# Redesigning a minibinder for a DUF721 domain-containing protein

The starting design is a 93-residue minibinder with three helices and a small β-sheet. It lies against a DUF721 domain-containing protein from a Cytophagales bacterium. All structures and effects described here are computed, not measured, and real binding may differ.

Target sequence: MAFGRNSKPTYRKSVAVTAGDAIAELLKLYQLEGKFNETFVVANWEKIMGKTISSRTEKIFFKDKLMFLKLSSSPLKKDMMLSKQTIIDLINKEAGAKVVEDVVFL

Starting binder: GISLKILRKILRAQKRGNLKVKEEGDYLVLDLDVSGDDDDDDDDVPYLTVKFKASKKARKMLKRFIKRMAKVLKKLSEEEFEKFMDEYLKALQ

Here is the predicted structure of the unmutated complex.
């Protein structure tokens, strides 16, 4: 009884994924990675930047590697503008890739 | 393209350290141990192999992406990972 049910030779499935052409294949991979990057930064914004910044963040969105950031606090906005490169470096370090090249403060 | 169900299994396997990557000819091959997945899928098999037939450049890009995903996802709590995964799959629709 147990041998047939616990060690079925056909229980491993194989799924093949084939790109249609080289350009479409690369564009699809860029889309998958881009969405991963953007979602990771947004979903982990508080963990990356801390409560002070995350609680005062009204909007985050991306256009390519430009991150658009709207803050509810003008003093915080000014502080972050002065520390822009440090913030970019922190985000990219936590994301494990160059996700952000520049930040645009709205 | 890849189904969102298969992508979810890939992401979970990466999070749990249950994914092996190798190349076979023109394929990038992902071997997944999904035996610990607690989903309602009737296709409840313990092992899944996903093969991506792609150009050498695309396979290199995909391999690099998979390694990076594993690094960043294992730092998340289980709750943080599930939230991220749901948001990511939604963004791909």
């Amino acid at each position: 009884m147990a041998f047939g049910r616990n060690s079925k030779p056909t229980y491993r499935k194989s799924v093949a994924v084939t790109a249609g052409d080289a350009i479409a294949e690369l564009l699809k991979l860029y889309q998958l990675e881009g969405k991963f990057n953007e979602t990771f930064v947004v979903a982990n914004w508080e963990k990356i930047m801390g409560k002070t910044i995350s609680s005062r963040t009204e909007k985050i969105f991306f256009k390519d590697k430009l991150m658009f950031l709207k803050l509810s606090s003008s003093p915080l906005k000014k502080d972050m503008m002065l520390s822009k490169q440090t913030i970019i470096d922190l985000i990219n370090k936590e994301a494990g890739a160059k996700v952000v090249e520049d930040v645009v403060f709205l | 393209g890849i189904s969102l169900k298969i992508l979810r299994k890939i992401l979970r396997a990466q999070k749990r350290g249950n994914l092996k990557v190798k190349e076979e000819g023109d394929y990038l091959v992902l071997d997944l141990d999904v035996s610990g997945d607690d989903d309602d899928d009737d296709d409840d098999v313990p092992y899944l192999t996903v093969k991506f037939k792609a150009s050498k450049k695309a396979r290199k890009m995909l391999k690099r992406f998979i390694k990076r995903m594993a690094k960043v996802l294992k730092k998340l709590s289980e709750e943080e990972f599930e939230k991220f995964m749901d948001e990511y799959l939604k963004a791909l629709q």

The binder's third strand pairs with the target backbone at Lys13, Val15 and Val17. Its second and third helices cover a helical face of the target, where binder Phe65, Met69, Val72, Leu73, Phe84 and Tyr88 surround target Phe36. Each candidate is built from, and compared with, the current lead, initially this design.

## p.Asp31Gln

With p.Asp31Gln, the binder is expected to bind about as tightly. Asp31, on the second strand, forms a salt bridge with target Arg12, which neutral glutamine only grazes. Binder Thr49 also loses its hydrogen bond to that arginine, suggesting that these polar contacts contribute little. Asp31 stays.

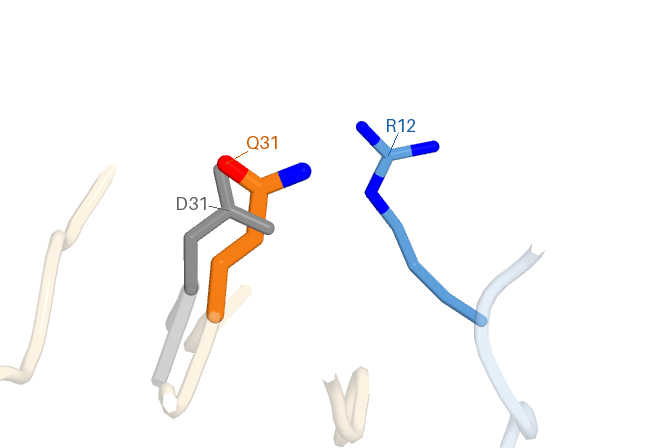
p.Asp31Gln beside target Arg12, with the old side chain gray, the new one orange and target residues blue. Each close-up shows one of several predicted models, with close polar atoms joined by dashes; the text follows the consensus of the predictions, so the two can differ.

## p.Val45Ile/p.Leu48Met

The predicted verdict on p.Val45Ile/p.Leu48Met is essentially unchanged binding. In the loop before the pairing strand, Val45 touches target Tyr11, and isoleucine also reaches Arg12 and Lys13. On the strand, methionine adds target Val15 to leucine's contact with Lys13. The extra packing brings no evident benefit, and neither substitution is kept.

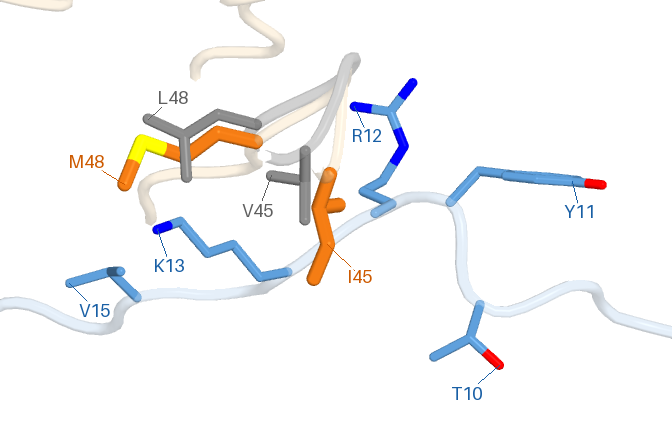
p.Val45Ile/p.Leu48Met with target Tyr11, Arg12, Lys13 and Val15.

## p.Asp43Gln/p.Ala91Trp

For p.Asp43Gln/p.Ala91Trp, predicted binding is far lower. Loop residue Asp43 pairs with target Lys13, while Ala91 in the third helix lightly touches target Lys35 and Thr39. The candidate cannot be placed reliably on the target. Tryptophan may crowd the helices, but its effect cannot be separated from the lost charge. The pair is discarded.

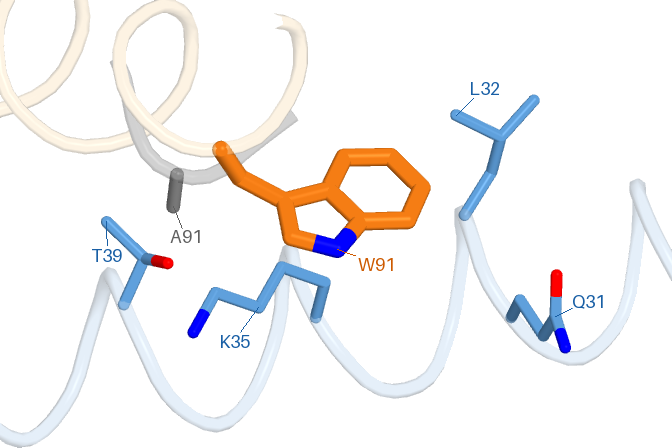
p.Ala91Trp near target Leu32, Lys35 and Thr39.

## p.Val72Asn/p.Ala91Ser

Introduced into this binder, p.Val72Asn/p.Ala91Ser is a predicted improvement for binding. Val72, in the second helix, rests against target Phe36, Phe40 and Ala95. Asparagine keeps both aromatic contacts and hydrogen bonds to the Ala95 backbone, which binder Arg68 releases along with target Asn37. Nearby, binder Lys75 gains a salt bridge with target Glu94. Ser91 makes the same light contacts as alanine.

An amide plausibly suits this boundary between aromatic rings and accessible backbone, although neither substitution is tested alone. This candidate becomes the current lead.

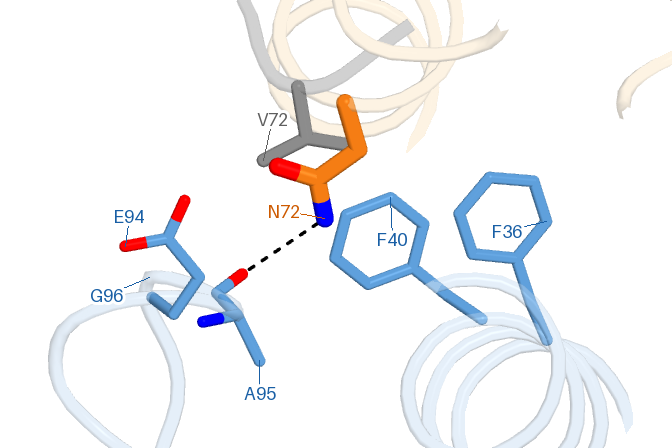
p.Val72Asn with target Phe36, Phe40, Glu94 and Ala95.

## p.Leu76Ile/p.Ser91Phe

With p.Leu76Ile/p.Ser91Phe, the binder is expected to bind much less tightly. In the loop between the second and third helices, Leu76 contacts target Phe40, whereas isoleucine contacts Phe36. Phe91 brushes target Lys35 but loses serine's light contact with Thr39. A large ring at position 91 again accompanies a steep decline, though the branching of isoleucine could also disturb the fit. Both are dropped.

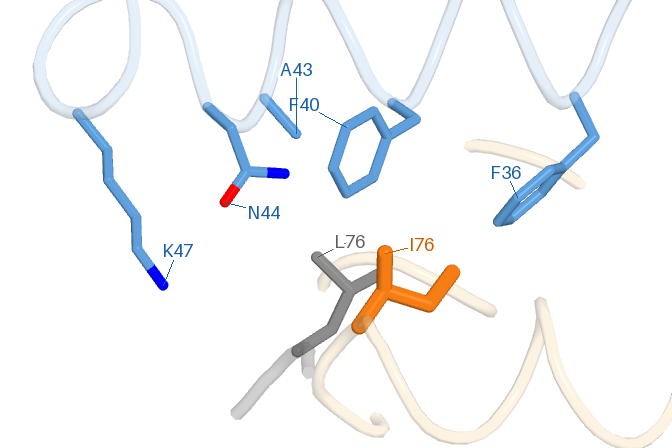
p.Leu76Ile near target Phe36, Phe40 and Asn44.

## p.Tyr88Arg

The computed verdict on p.Tyr88Arg is greatly reduced binding. From the third helix, Tyr88 lays its ring against target Lys35, Phe36 and Thr39 and hydrogen bonds to the Leu32 backbone. Arginine leaves no dependable model of the complex. The likely cause is that a flexible, positive side chain replaces a flat packing surface beside a target lysine. Tyr88 is retained.

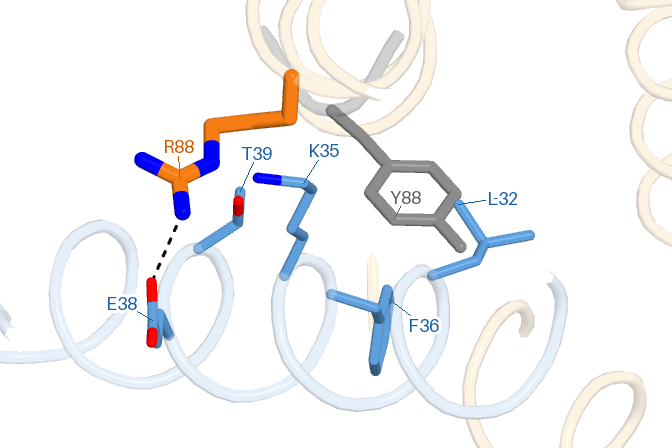
p.Tyr88Arg with target Leu32, Lys35, Phe36 and Thr39.

## p.Asp41Glu/p.Leu92Phe

For p.Asp41Glu/p.Leu92Phe, modelled binding is lower. Asp41, in the acidic loop, grazes target Lys13. Glutamate makes no lasting contact, though binder Asp42 now pairs with that lysine. At the end of the third helix, Phe92 meets target Leu32 and Lys35 just as leucine does. These contacts do not explain the decline, and the current lead stands.

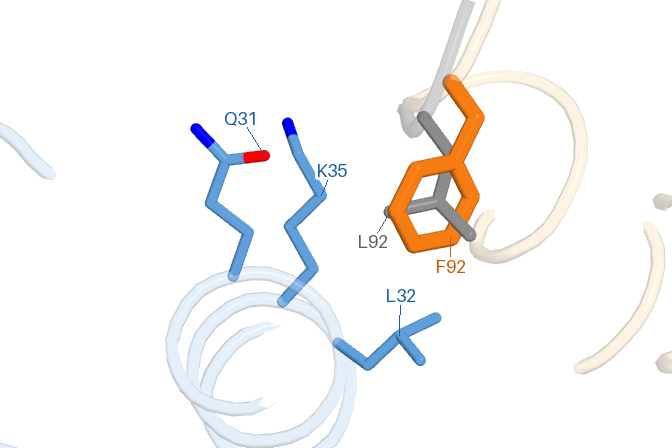
p.Leu92Phe beside target Leu32 and Lys35.

## p.Ile2Met

Introduced into this binder, p.Ile2Met is predicted to be neutral for binding. In the current lead this N-terminal residue has only glancing contact with target Val17, and methionine does the same, as might be expected at the fringe of an interface. Ile2 remains.

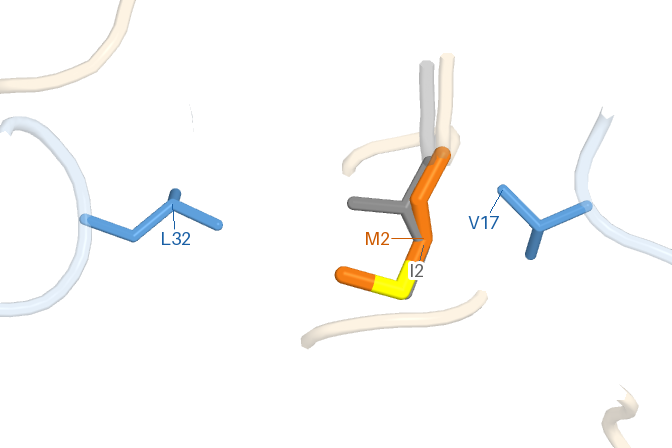
p.Ile2Met near target Val17 and Leu32.

## p.Met61Lys/p.Glu87Gly

With p.Met61Lys/p.Glu87Gly, the binder is expected to bind less tightly. Met61, in the second helix, lies against target Leu29 and Tyr30. Lysine keeps these contacts and adds Leu26, but brings a charge to a hydrophobic patch. Position 87 only skims target Thr39 before and after, yet glycine tends to destabilize helices. Either could be responsible, and neither is kept.

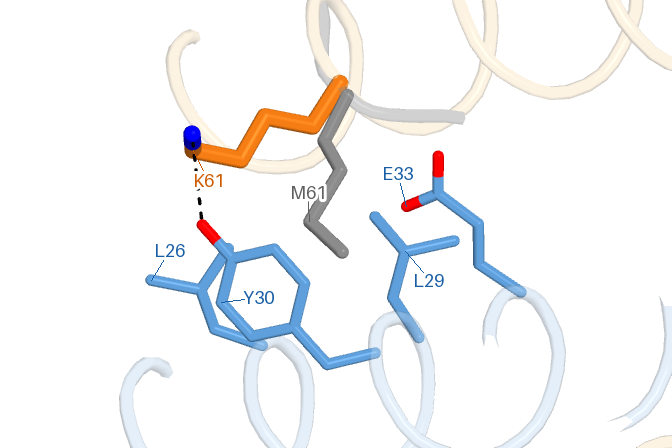
p.Met61Lys with target Leu26, Leu29 and Tyr30.

## p.Tyr47Phe/p.Arg68Tyr

The predicted verdict on p.Tyr47Phe/p.Arg68Tyr is reduced binding. On the pairing strand, Phe47 preserves tyrosine's backbone hydrogen bonds and its contact with target Arg12, and adds packing against target Tyr11. In the second helix, Arg68 gives up its salt bridge with target Glu33, which binder Arg64 takes over.

Tyr68 touches target Phe36, Asn37 and Ala97 and hydrogen bonds to Asn37 and the Ala95 backbone. However, binder Lys75 loses its salt bridge with target Glu94. Despite the new contacts, the candidate is set aside.

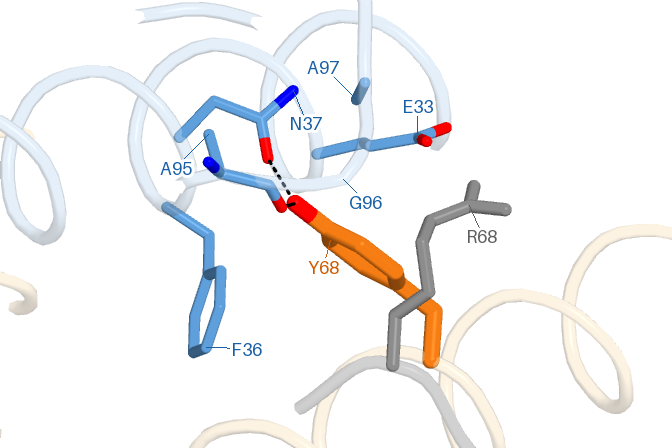
p.Arg68Tyr with target Glu33, Phe36, Asn37, Ala95 and Ala97.

## p.Tyr47Phe/p.Arg68Asn

For p.Tyr47Phe/p.Arg68Asn, predicted binding is higher. Phe47 behaves as before, and binder Arg64 again takes over target Glu33. Asn68 hydrogen bonds to the target's Ala95 backbone and rests against Gly96, while the salt bridge to target Glu94 survives. Binder Leu11 also gains contact with target Phe36.

This candidate differs from the previous one only at position 68, so asparagine is favored over tyrosine there, perhaps because it reaches the backbone without crowding its neighbors. The contribution of Phe47 remains unknown. Both substitutions enter the current lead.

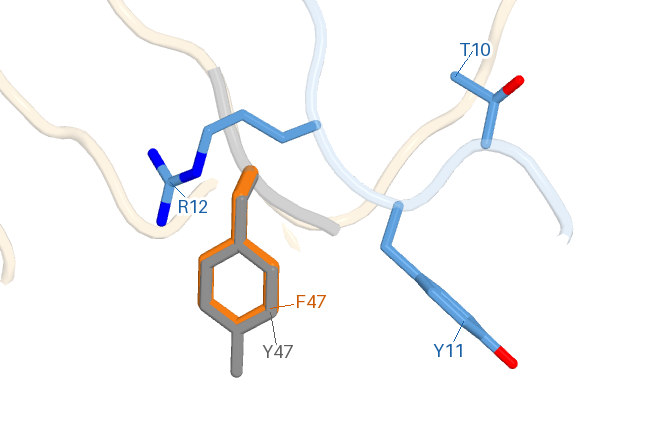
p.Tyr47Phe beside target Thr10, Tyr11 and Arg12.

## p.Leu76Met

Introduced into this binder, p.Leu76Met is an expected improvement for binding. Leucine's contact with target Phe40 gives way to a methionine contact with Asn44, a turn further along the same helix. Binder Lys53 also gains a backbone hydrogen bond with target Ala19. An unbranched, flexible chain may fit this edge better than leucine or the isoleucine tried earlier. Met76 joins the current lead.

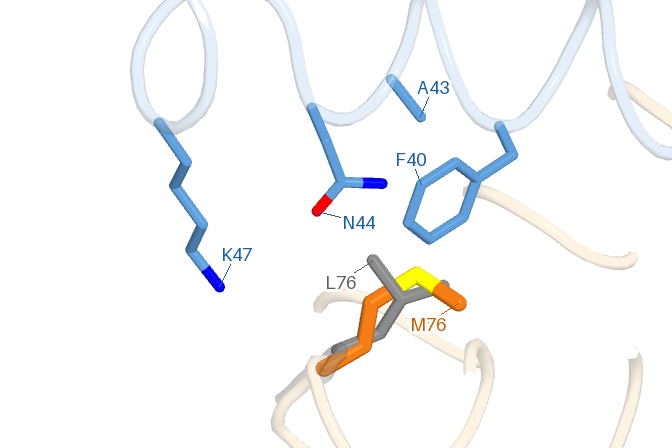
p.Leu76Met with target Phe40, Ala43, Asn44 and Lys47.

## p.Asp44Gly

With p.Asp44Gly, the binder is expected to bind roughly as tightly. Neither side of this exchange in the acidic loop makes a persistent target contact. Neighboring Asp43 loses its salt bridge with target Lys13, which suggests that this pairing is dispensable. The substitution is not adopted.

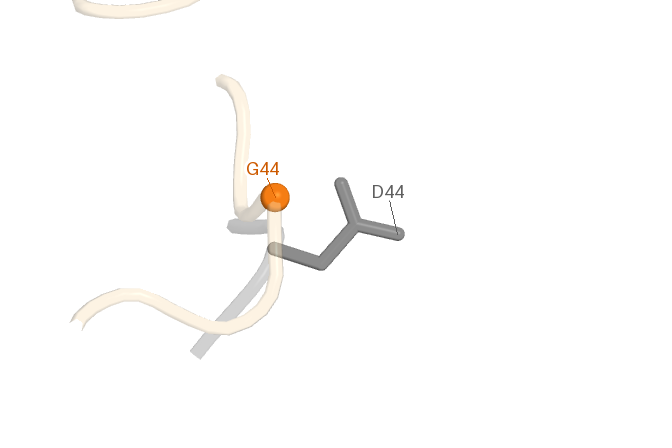
p.Asp44Gly, with no target residue close enough to be drawn.

## p.Lys53Leu/p.Asn68Gln

The modelled verdict on p.Lys53Leu/p.Asn68Gln is little change in binding. At the end of the pairing strand, Leu53 keeps the backbone hydrogen bond to target Val17 but loses the one to Ala19. Gln68 still bonds to the target's Ala95 backbone, trading contact with Gly96 for a hydrogen bond to Asn37. Either amide seems acceptable, though the two substitutions could offset each other. The current lead is unchanged.

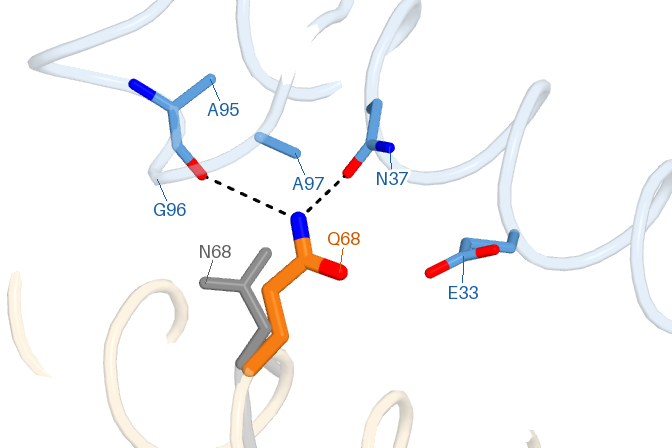
p.Asn68Gln with target Asn37, Ala95 and Gly96.

## p.Pro46Lys

For p.Pro46Lys, predicted binding is about steady. Pro46, just before the pairing strand, leans on target Tyr11. Lysine, which has the backbone NH that proline lacks, instead forms a backbone hydrogen bond with that residue. Binder Val45 and Asp43 lose their target contacts, so gains and losses may cancel. Proline stays.

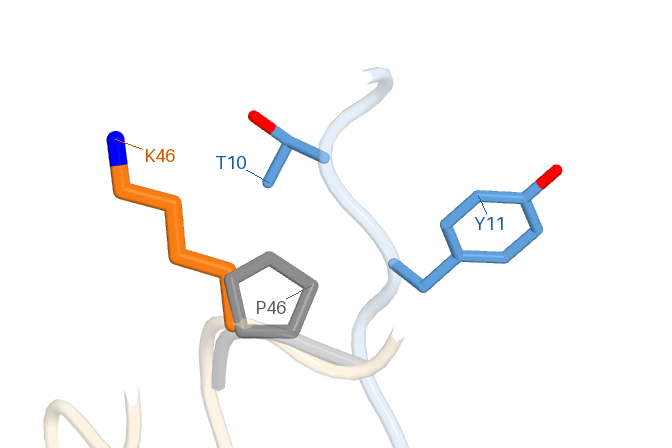
p.Pro46Lys beside target Thr10 and Tyr11.

## p.Phe52His/p.Phe65Trp

Introduced into this binder, p.Phe52His/p.Phe65Trp is computed to be broadly neutral for binding. On the pairing strand, histidine keeps phenylalanine's contact with target Val17 and adds a hydrogen bond to Glu25. In the second helix, Trp65 covers target Leu32, Glu33 and Phe36 as phenylalanine does, while binder Asn72 loses contact with Phe36. The new rings appear tolerated together but are not carried forward.

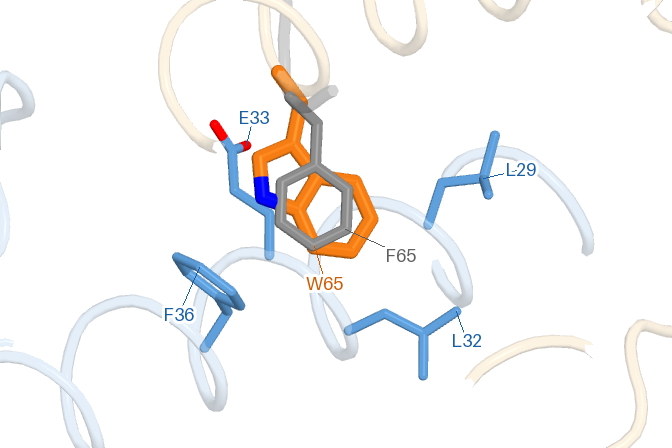
p.Phe65Trp with target Leu29, Leu32, Glu33 and Phe36.

## The final design and what the target favors

The best design carries p.Tyr47Phe/p.Arg68Asn/p.Val72Asn/p.Leu76Met/p.Ala91Ser. It is predicted to bind far better than the starting design, with a confidently modelled interface.

Final binder: GISLKILRKILRAQKRGNLKVKEEGDYLVLDLDVSGDDDDDDDDVPFLTVKFKASKKARKMLKRFIKNMAKNLKKMSEEEFEKFMDEYLKSLQ

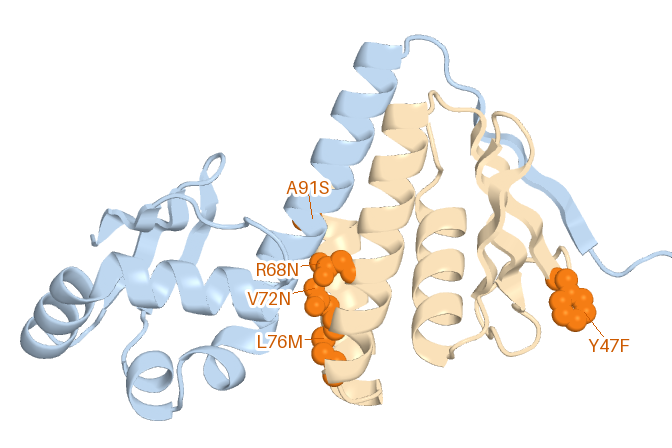
The final complex, with the target pale blue, the binder pale orange and side chains that differ from the start as orange spheres.

The predictions favor a binder that pairs its strand, residues 47 to 53, with the target backbone from Tyr11 to Ala19, and encloses target Phe36 in hydrophobic side chains. Binder Phe65, Met69, Leu73, Phe84 and Tyr88 line that enclosure, with the clearest evidence for keeping Tyr88. Beside it, the predictions favor amides at binder positions 68 and 72 facing the target's Ala95 backbone, flexible methionine at 76, and a small residue at 91.

They disfavor arginine at binder position 88 and tyrosine at 68. Large rings at 91, isoleucine at 76, lysine at 61, glycine at 87, phenylalanine at 92 and glutamate at 41 also warrant caution, although each appears only alongside another substitution. Salt bridges to target Arg12 and Lys13 seem optional, and extra contacts alone do not reliably raise predicted affinity.